# Reading a minibinder's interface with a SET domain methyltransferase

Our target is a SET domain-containing protein-lysine N-methyltransferase from the Terrabacteria group: MASEIYSYLHPAIELRALRQKGRFGLFATQEIPPGTLLTMWGGKVVNSQAYAQLSPFLRTHGLQIEDDLFQVPLSPDDPADFFNHSCNPNAGFNSPISLVSMREICEGEEVCFDYAMSEDNHFDEFTCQCAAICCRGEITGKDWLLPELQNRYNGFFSPYLQRRIDGQSDSAKKESN

And here is our starting minibinder, 63 residues long: MSEEEKAEYLKAFNLYAAVLRKQVERGDDPDDEEELEEIEEFIEEFRKGDSDELAKKYEFFRR

Structure prediction before any mutation:
């Protein structure tokens, strides 16, 4: 029996089991227009110290929402927690705990975001296998610092990162003036 | 492995089995029936056996 559902997941998104045993993906079952709310995560908020003490699952499925705060799932079986990373994403943040479509998402397309949009930590770093032409290869907790991503994903970072990026731009303009 | 950790793994395994069951019902891929049998056997083994060693067999919770 599945646990109670604490998160919103758009009804046109379906959790699927992938060929790699134990892996999931979230896929569009019909066309989703740009600007559509895709998910809004439920869960509890913990600080970095508490987060570091959690189980391996929770530490790799949590979401950084602020400098020293993480939101973690209440249960390991909430379907909304299984969005995969892509270096060529179709979803981005419109709040600390929600994703919107960045463009039209076609039927059958996997719904992904770039983890650089929300992560400023070292808890979940990995070699990427998304197969995008622009794939970075290695995904780190400092990828949000890359200027090409800041430009490409402008307005789609989690608010705490977007504030930092906007502040860097303002400081750079003042110094160059 | 603590009983709490074991319960976390079992929830994830059960979710994977439940999702596969839906895929088998749709008939999308005939290999899904074999995978479903495998995960159901694995869940039973996990309940009974050495949970730490068995947890390494699946890449649950990784991206």
């Amino acid at each position: 029996m599945a646990s109670e559902i604490y998160s919103y997941l758009h009804p046109a998104i379906e959790l699927r089991a992938l060929r790699q045993k134990g892996r999931f993906g979230l896929f569009a079952t019909q066309e989703i227009p740009p600007g559509t709310l895709l998910t809004m995560w439920g869960g509890k908020v913990v600080n970095s110290q508490a987060y570091a003490q959690l189980s391996p699952f929770l530490r790799t499925h949590g979401l950084q929402i602020e400098d020293d705060l993480f939101q973690v799932p209440l249960s390991p079986d909430d379907p909304a927690d299984f969005f995969n990373h892509s270096c060529n994403p179709n979803a981005g943040f419109n709040s600390p705990i929600s994703l919107v479509s960045m463009r039209e998402i076609c039927e059958g397309e996997e719904v992904c975001f770039d983890y650089a949009m929300s992560e400023d930590n070292h808890f979940d770093e990995f070699t990427c296998q998304c197969a995008a032409i622009c794939c970075r290869g290695e995904i780190t907790g400092k990828d949000w610092l890359l200027p090409e991503l800041q430009n490409r994903y402008n307005g789609f970072f989690s608010p705490y990162l977007q504030r930092r990026i906007d502040g860097q731009s303002d400081s750079a303009k003042k110094e160059s003036n | 492995m603590s009983e709490e950790e074991k319960a976390e793994y079992l929830k994830a395994f059960n979710l994977y089995a439940a999702v596969l069951r839906k895929q088998v019902e749709r008939g999308d891929d005939p290999d899904d029936e074999e995978e479903l049998e495998e995960i159901e056997e694995f869940i039973e083994e996990f309940r009974k056996g050495d949970s730490d060693e068995l947890a390494k067999k699946y890449e649950f919770f990784r991206r």

Let's walk around the site. The binder's first helix lays L15, Y16, V19 and L20 across a hydrophobic patch formed by target L15, A17, F24 and F82. Acidic binder residues in and just before the second helix face target R19 and K21, on a basic loop. The binder's tail runs past target G22 toward H61 and D124.

Every structure and binding outcome here is a computer prediction rather than a measurement. Each candidate is built on the best design so far, which we call the baseline.

## Q23I/D32N

Binder Q23, on the first helix, hydrogen-bonds to the backbone of target A17, while D32, on the second, pairs with target R19. After Q23I/D32N, the binder shows a large loss in predicted affinity, so the baseline stays.

The binder adopts a different pose, with both new residues near target E66. Losing two polar anchors may explain the move, though we cannot separate their effects.

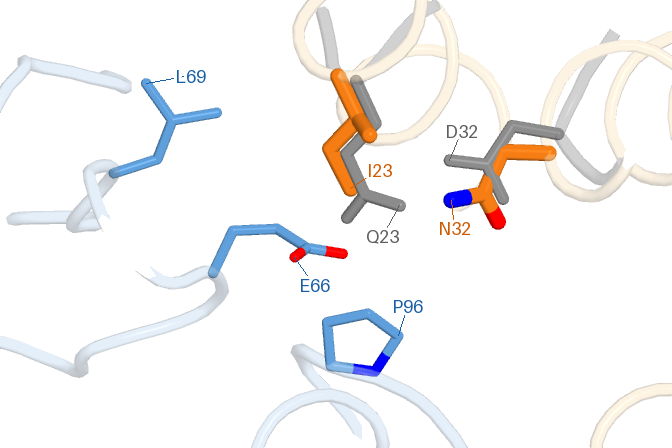
Q23I/D32N near target E66, L69 and P96, with the old binder laid onto the new pose; old side chains are gray, new ones orange and target residues blue. The close-ups each come from a single predicted structure, whose polar contacts are dashed; the text follows the consensus of the predictions, so the two can differ.

## F61I/R63I

In the tail, the backbone of F61 hydrogen-bonds to target H61, and R63 forms a salt bridge with target D124. With F61I/R63I, the binder is predicted to grip about the same, and we keep the baseline.

I61 now meets target G22, and I63 rests against target F57, H61 and P76. New packing plausibly offsets the lost charge pairing.

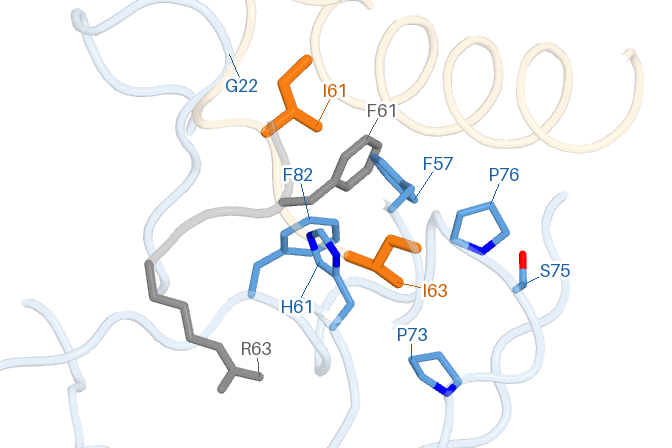
F61I/R63I near target G22, F57, H61 and P76, with the old binder laid onto the new pose.

## E8K/R63Q

E8, early in the first helix, hydrogen-bonds to target S55 and touches target P76; R63 pairs with target D124. As for E8K/R63Q, it is expected to bind much like the baseline, which stays.

K8 only grazes the target, while Q63 finds target F126 and makes backbone hydrogen bonds to target N84 and Y115. The tail seems to have alternatives to its salt bridge.

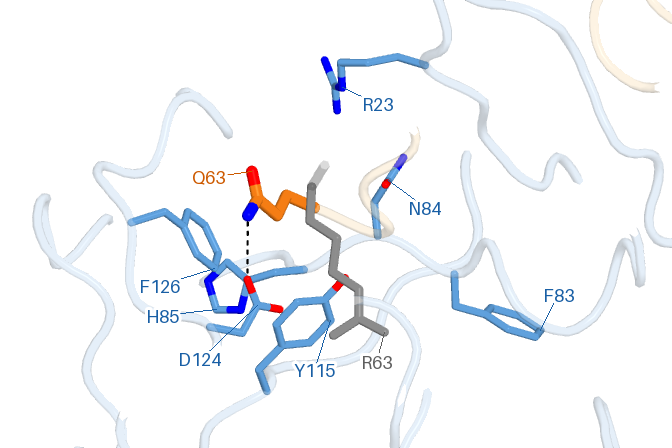
R63Q beside target N84, Y115, D124 and F126.

## E8S/R26Q

Here E8, beside target S55 and P76, changes along with first-helix R26, which pairs with target E14 but lies near positively charged target R16. For the binder carrying E8S/R26Q, computed association is on par with the baseline, so neither change is kept.

S8 still touches target P76, and Q26 makes no lasting contact. Removing an attraction and a repulsion together may roughly cancel.

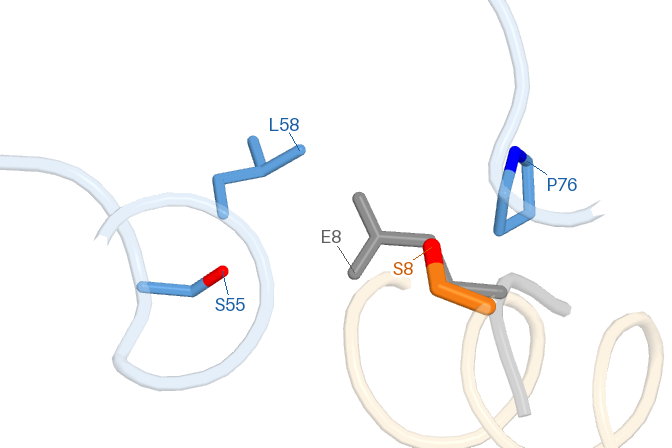
E8S beside target S55, L58 and P76.

## Y9R/A12V

On the first helix, Y9 has no stable partner, and A12 just brushes target F24. When Y9R/A12V is introduced, the modelled complex is tighter, and this becomes our baseline.

Both new residues contact target F57, and V12 also reaches target P76. Valine probably fills space that alanine leaves open, while arginine's long side chain can lie against an aromatic ring. The credit belongs to the pair.

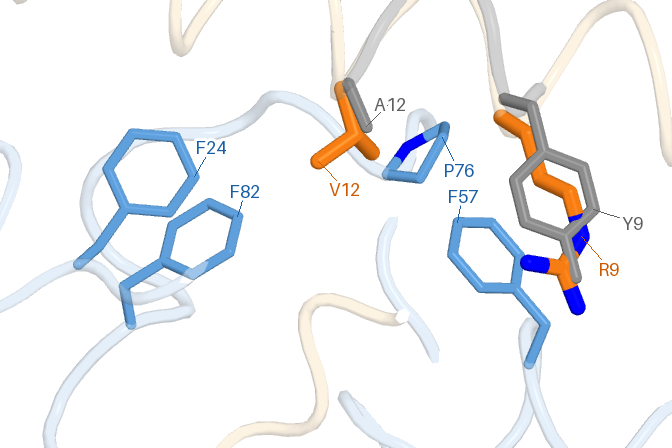
Y9R/A12V among target F24, F57, P76 and F82.

## F60W/F61L/R62E

In this baseline's tail, F60 touches target G22 and F24, F61 touches target T60, and R62 hydrogen-bonds to target G62 and Y115. The binder bearing F60W/F61L/R62E is predicted to engage less tightly, so we set it aside.

The pose shifts. W60 and L61 both meet target F24, but E62 loses the arginine's partners. The charge reversal is a reasonable suspect, although tryptophan's bulk could also matter.

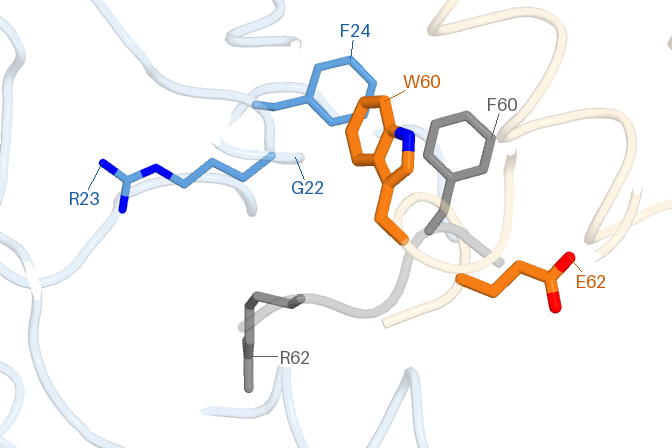
F60W/R62E with target G22, R23 and F24, the old binder laid onto the new pose.

## V19F/Y58R/R63Q

V19 nestles among target L15, R16, A17 and F24. In the tail, Y58 lies against target K21 and G22, and R63 pairs with target D124. After V19F/Y58R/R63Q, predicted affinity falls, and the baseline stands.

F19 touches only target L15, R58 disengages, and Q63 loses the salt bridge. Since R63Q appears tolerated in an earlier candidate, an oversized ring at 19 or a positive charge near target K21 seems likelier to blame.

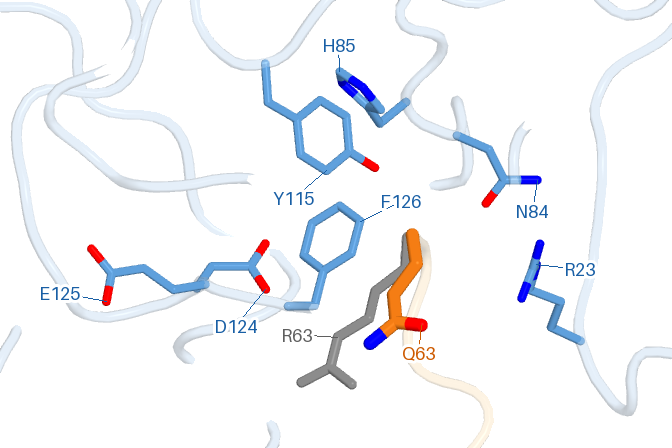
R63Q beside target N84, H85, D124 and F126.

## E8N/R9H/F60K

E8 contacts target L58 and P76, R9 contacts target F57, and F60 covers target G22 and F24. With E8N/R9H/F60K, the predicted grip is worse, and we drop these changes.

N8 and H9 both touch target F57, but K60 moves to target K21. Trading aromatic packing for a lysine beside another lysine may contribute.

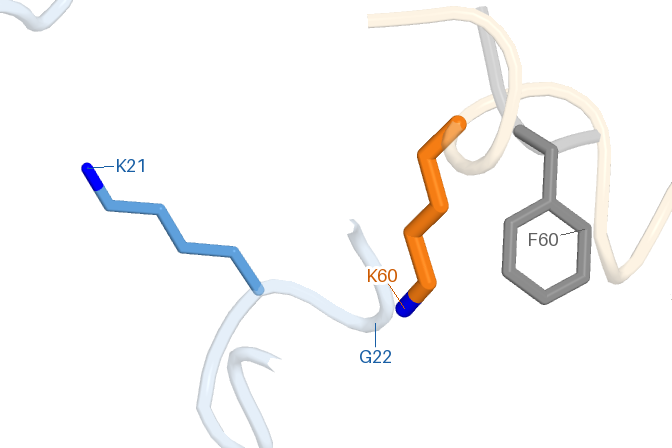
F60K near target K21 and G22, with the old binder laid onto the new pose.

## D31E/E35R/F61P

On the second helix, D31 has no regular partner and E35 skims target K21; in the tail, F61 touches target T60. As for D31E/E35R/F61P, it is predicted to bind more tightly, and all three changes enter the baseline.

E31 forms a salt bridge with target R19, plausibly thanks to its extra reach. P61 rests on target R23 and may stiffen the tail. R35 lies against target R19 despite their like charges, so we shouldn't assume that every change helps.

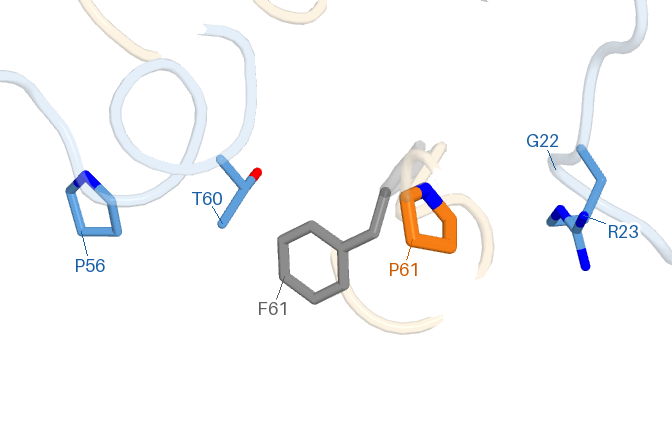
F61P among target G22, R23, P56 and T60.

## Q23V/R63N

Q23 holds the backbone of target A17, while R63 touches target F126 and hydrogen-bonds through its backbone to target N84. For the binder carrying Q23V/R63N, computed association is strongly disfavored, and the baseline remains.

No reliable pose emerges, so we cannot read new contacts. Still, valine, like isoleucine earlier, lacks glutamine's hydrogen-bonding amide, which suggests that Q23 helps position the helix.

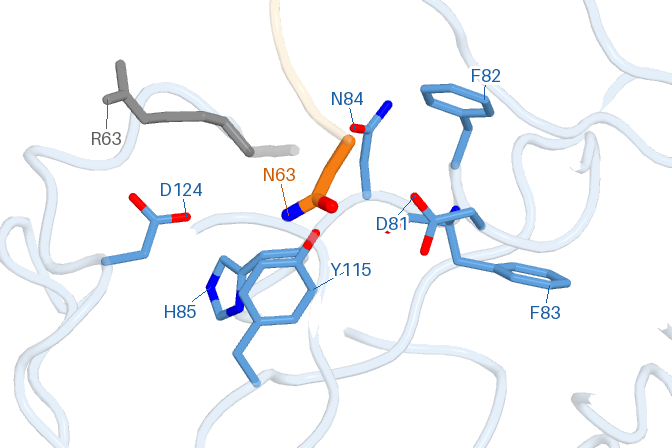
R63N near target F82, N84, H85 and D124, with the variant laid onto the earlier design's pose.

## V19D/E59D

V19 sits in the hydrophobic patch, whereas tail residue E59 only grazes target G22 and F57. When V19D/E59D is introduced, the modelled complex is weaker, so we keep the baseline.

D19 gains a hydrogen bond to the backbone of target A17 but loses target L15 and F24; D59 remains peripheral. Putting a carboxylate in a greasy spot probably costs more than that bond repays.

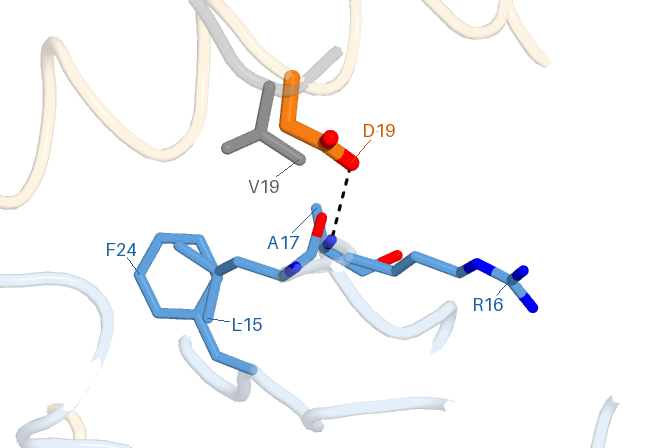
V19D against target L15, R16, A17 and F24.

## E5N/R9N/E38H

On the first helix, E5 touches target S55 and R9 touches target F57; on the second, E38 pairs with target K21. The binder bearing E5N/R9N/E38H is expected to engage far less tightly, and goes no further.

All three contacts fade or vanish, and binder V19 loses target F24. Several losses around the rim may add up and unsettle the center.

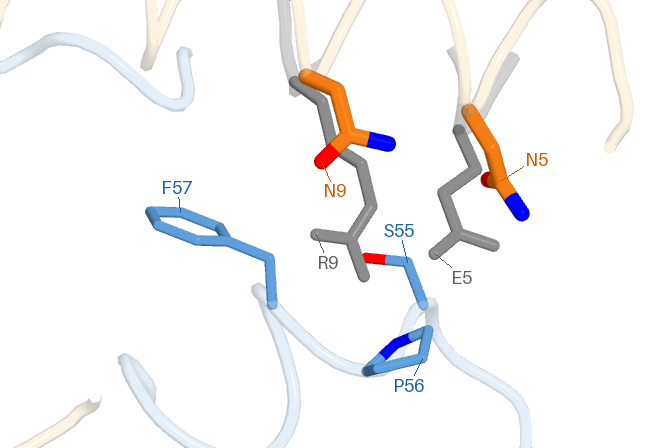
E5N/R9N near target S55, P56 and F57.

## Y16I/P61N

Y16 lies against target A17, G22 and F24, hydrogen-bonding to the glycine's backbone, and P61 touches target R23. After Y16I/P61N, predicted affinity drops sharply, leaving the baseline in place.

I16 retains only target F24, N61 makes glancing contacts, and binder F60 loses its backbone hydrogen bonds. Isoleucine likely lacks the reach to span this loop, and the tail may loosen without proline.

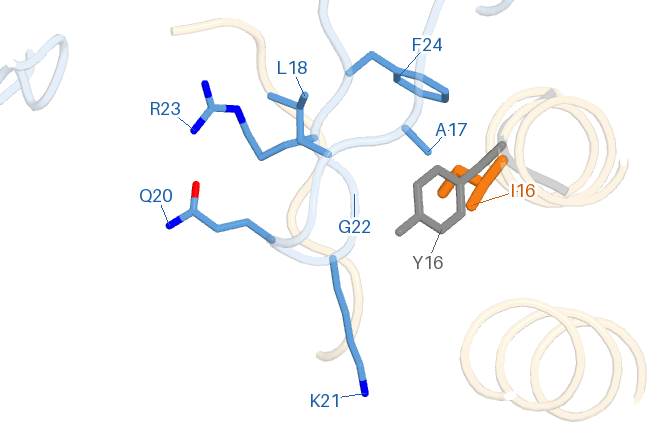
Y16I beside target A17, K21, G22 and F24.

## L20N/P61N/R62T

L20 touches target A17, and P61 touches target R23. R62 hydrogen-bonds to the backbones of target T60 and G62 while lying against target H61, D81 and Y115. With L20N/P61N/R62T, the predicted grip is much worse, so the baseline holds.

N61 gains a hydrogen bond to target T60, but N20 scarcely reaches its partner and T62 has none. The likely cost is weakening helix and tail contacts together.

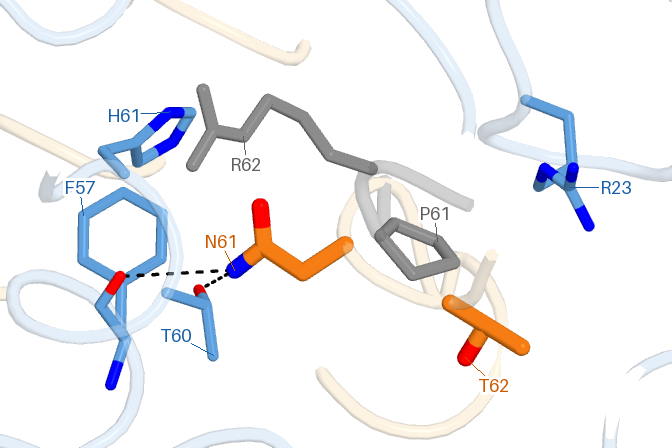
P61N/R62T near target R23, F57, T60 and H61, with the old binder laid onto the new pose.

## E5Y/R9E

We return to E5, against target S55, and R9, against target F57. As for E5Y/R9E, it is predicted to bind far more loosely, and we discard it.

Y5 touches target S55 and P56, but E9 disengages, and binder V19 again loses target F24. Like the R9N candidate, this hints that contact from position 9 matters, without isolating it.

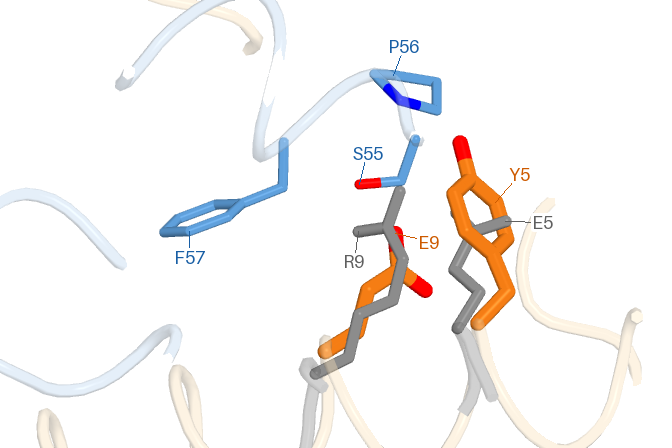
E5Y/R9E near target S55, P56 and F57.

## E8R/P61K/R62A

E8 hydrogen-bonds to target S55, P61 touches target R23, and R62 holds the backbones of target T60 and G62. For the binder carrying E8R/P61K/R62A, computed association is disfavored relative to the baseline, which we retain.

R8 keeps its packing but loses the hydrogen bond, K61 meets target T60, and A62 touches only target F82. A methyl group cannot reproduce arginine's network, which probably accounts for part of the loss.

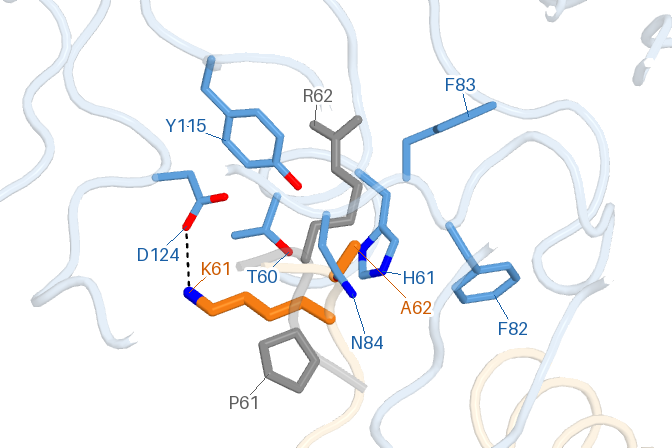
P61K/R62A among target T60, H61, F82 and Y115.

## E59D/R62K

Both changes preserve charge. E59 hardly meets the target, while R62 reaches target T60, H61, G62, D81 and Y115. When E59D/R62K is introduced, the modelled complex is weaker, and the baseline is unchanged.

D59 stays marginal, and K62 keeps only target Y115. This suggests that arginine's flat, hydrogen-bonding guanidinium group matters beyond its charge. We cannot clear E59D, though, since both candidates containing it lose ground.

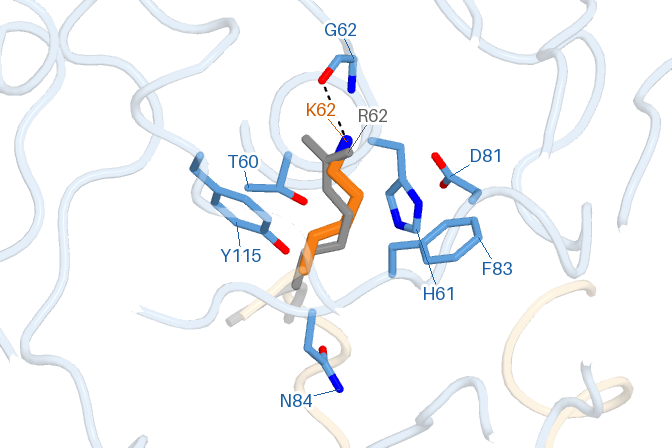
R62K among target T60, H61, G62, D81 and Y115.

## E8R/Y16F/F60R

E8 hydrogen-bonds to target S55, while Y16 and F60 each hydrogen-bond to target G22 and touch target F24. The binder bearing E8R/Y16F/F60R is predicted to engage less tightly, and we leave it behind.

R8 keeps the bond to target S55. F16 still packs along the loop but has no hydroxyl to bond with, and R60 moves to target F82 and N84. A looser hold around target G22 is a plausible cause.

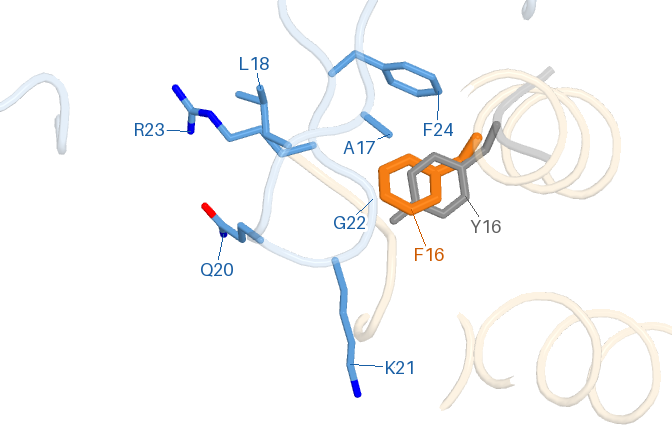
Y16F beside target A17, K21, G22, R23 and F24.

## The resulting design: Y9R/A12V/D31E/E35R/F61P

Our best design carries these five changes and is predicted, with a confidently modelled interface, to bind far better than the start: MSEEEKAERLKVFNLYAAVLRKQVERGDDPEDEERLEEIEEFIEEFRKGDSDELAKKYEFPRR

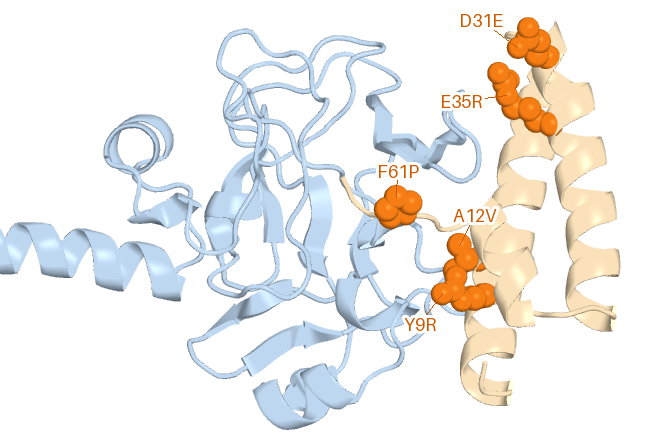
The whole final complex, with the target pale blue, the binder pale orange and the side chains of Y9R/A12V/D31E/E35R/F61P as orange spheres.

So what does this target want? Because changes always come in groups, preferences at single positions are inferences. On the binder's first helix, the predictions favor a hydrophobic face: L15, which is never varied, L20, and a compact valine at 19 rather than a ring or an acid. They favor tyrosine at 16 and glutamine at 23, both bonding to target backbone, and R9 with V12 against target F57.

Toward target R19 and K21, the favored design presents acidic D29, E31 and E38, and accommodates R35. In the tail, it has phenylalanine at 60, proline at 61 and arginine at 62. Binder positions 8, 26 and 63 look more forgiving, at least in the starting design.

The predictions argue against branched hydrophobic residues at 23, asparagine or glutamate at 9, positive charge at 60, and every replacement tried for Y16 or R62, even ones as conservative as phenylalanine and lysine.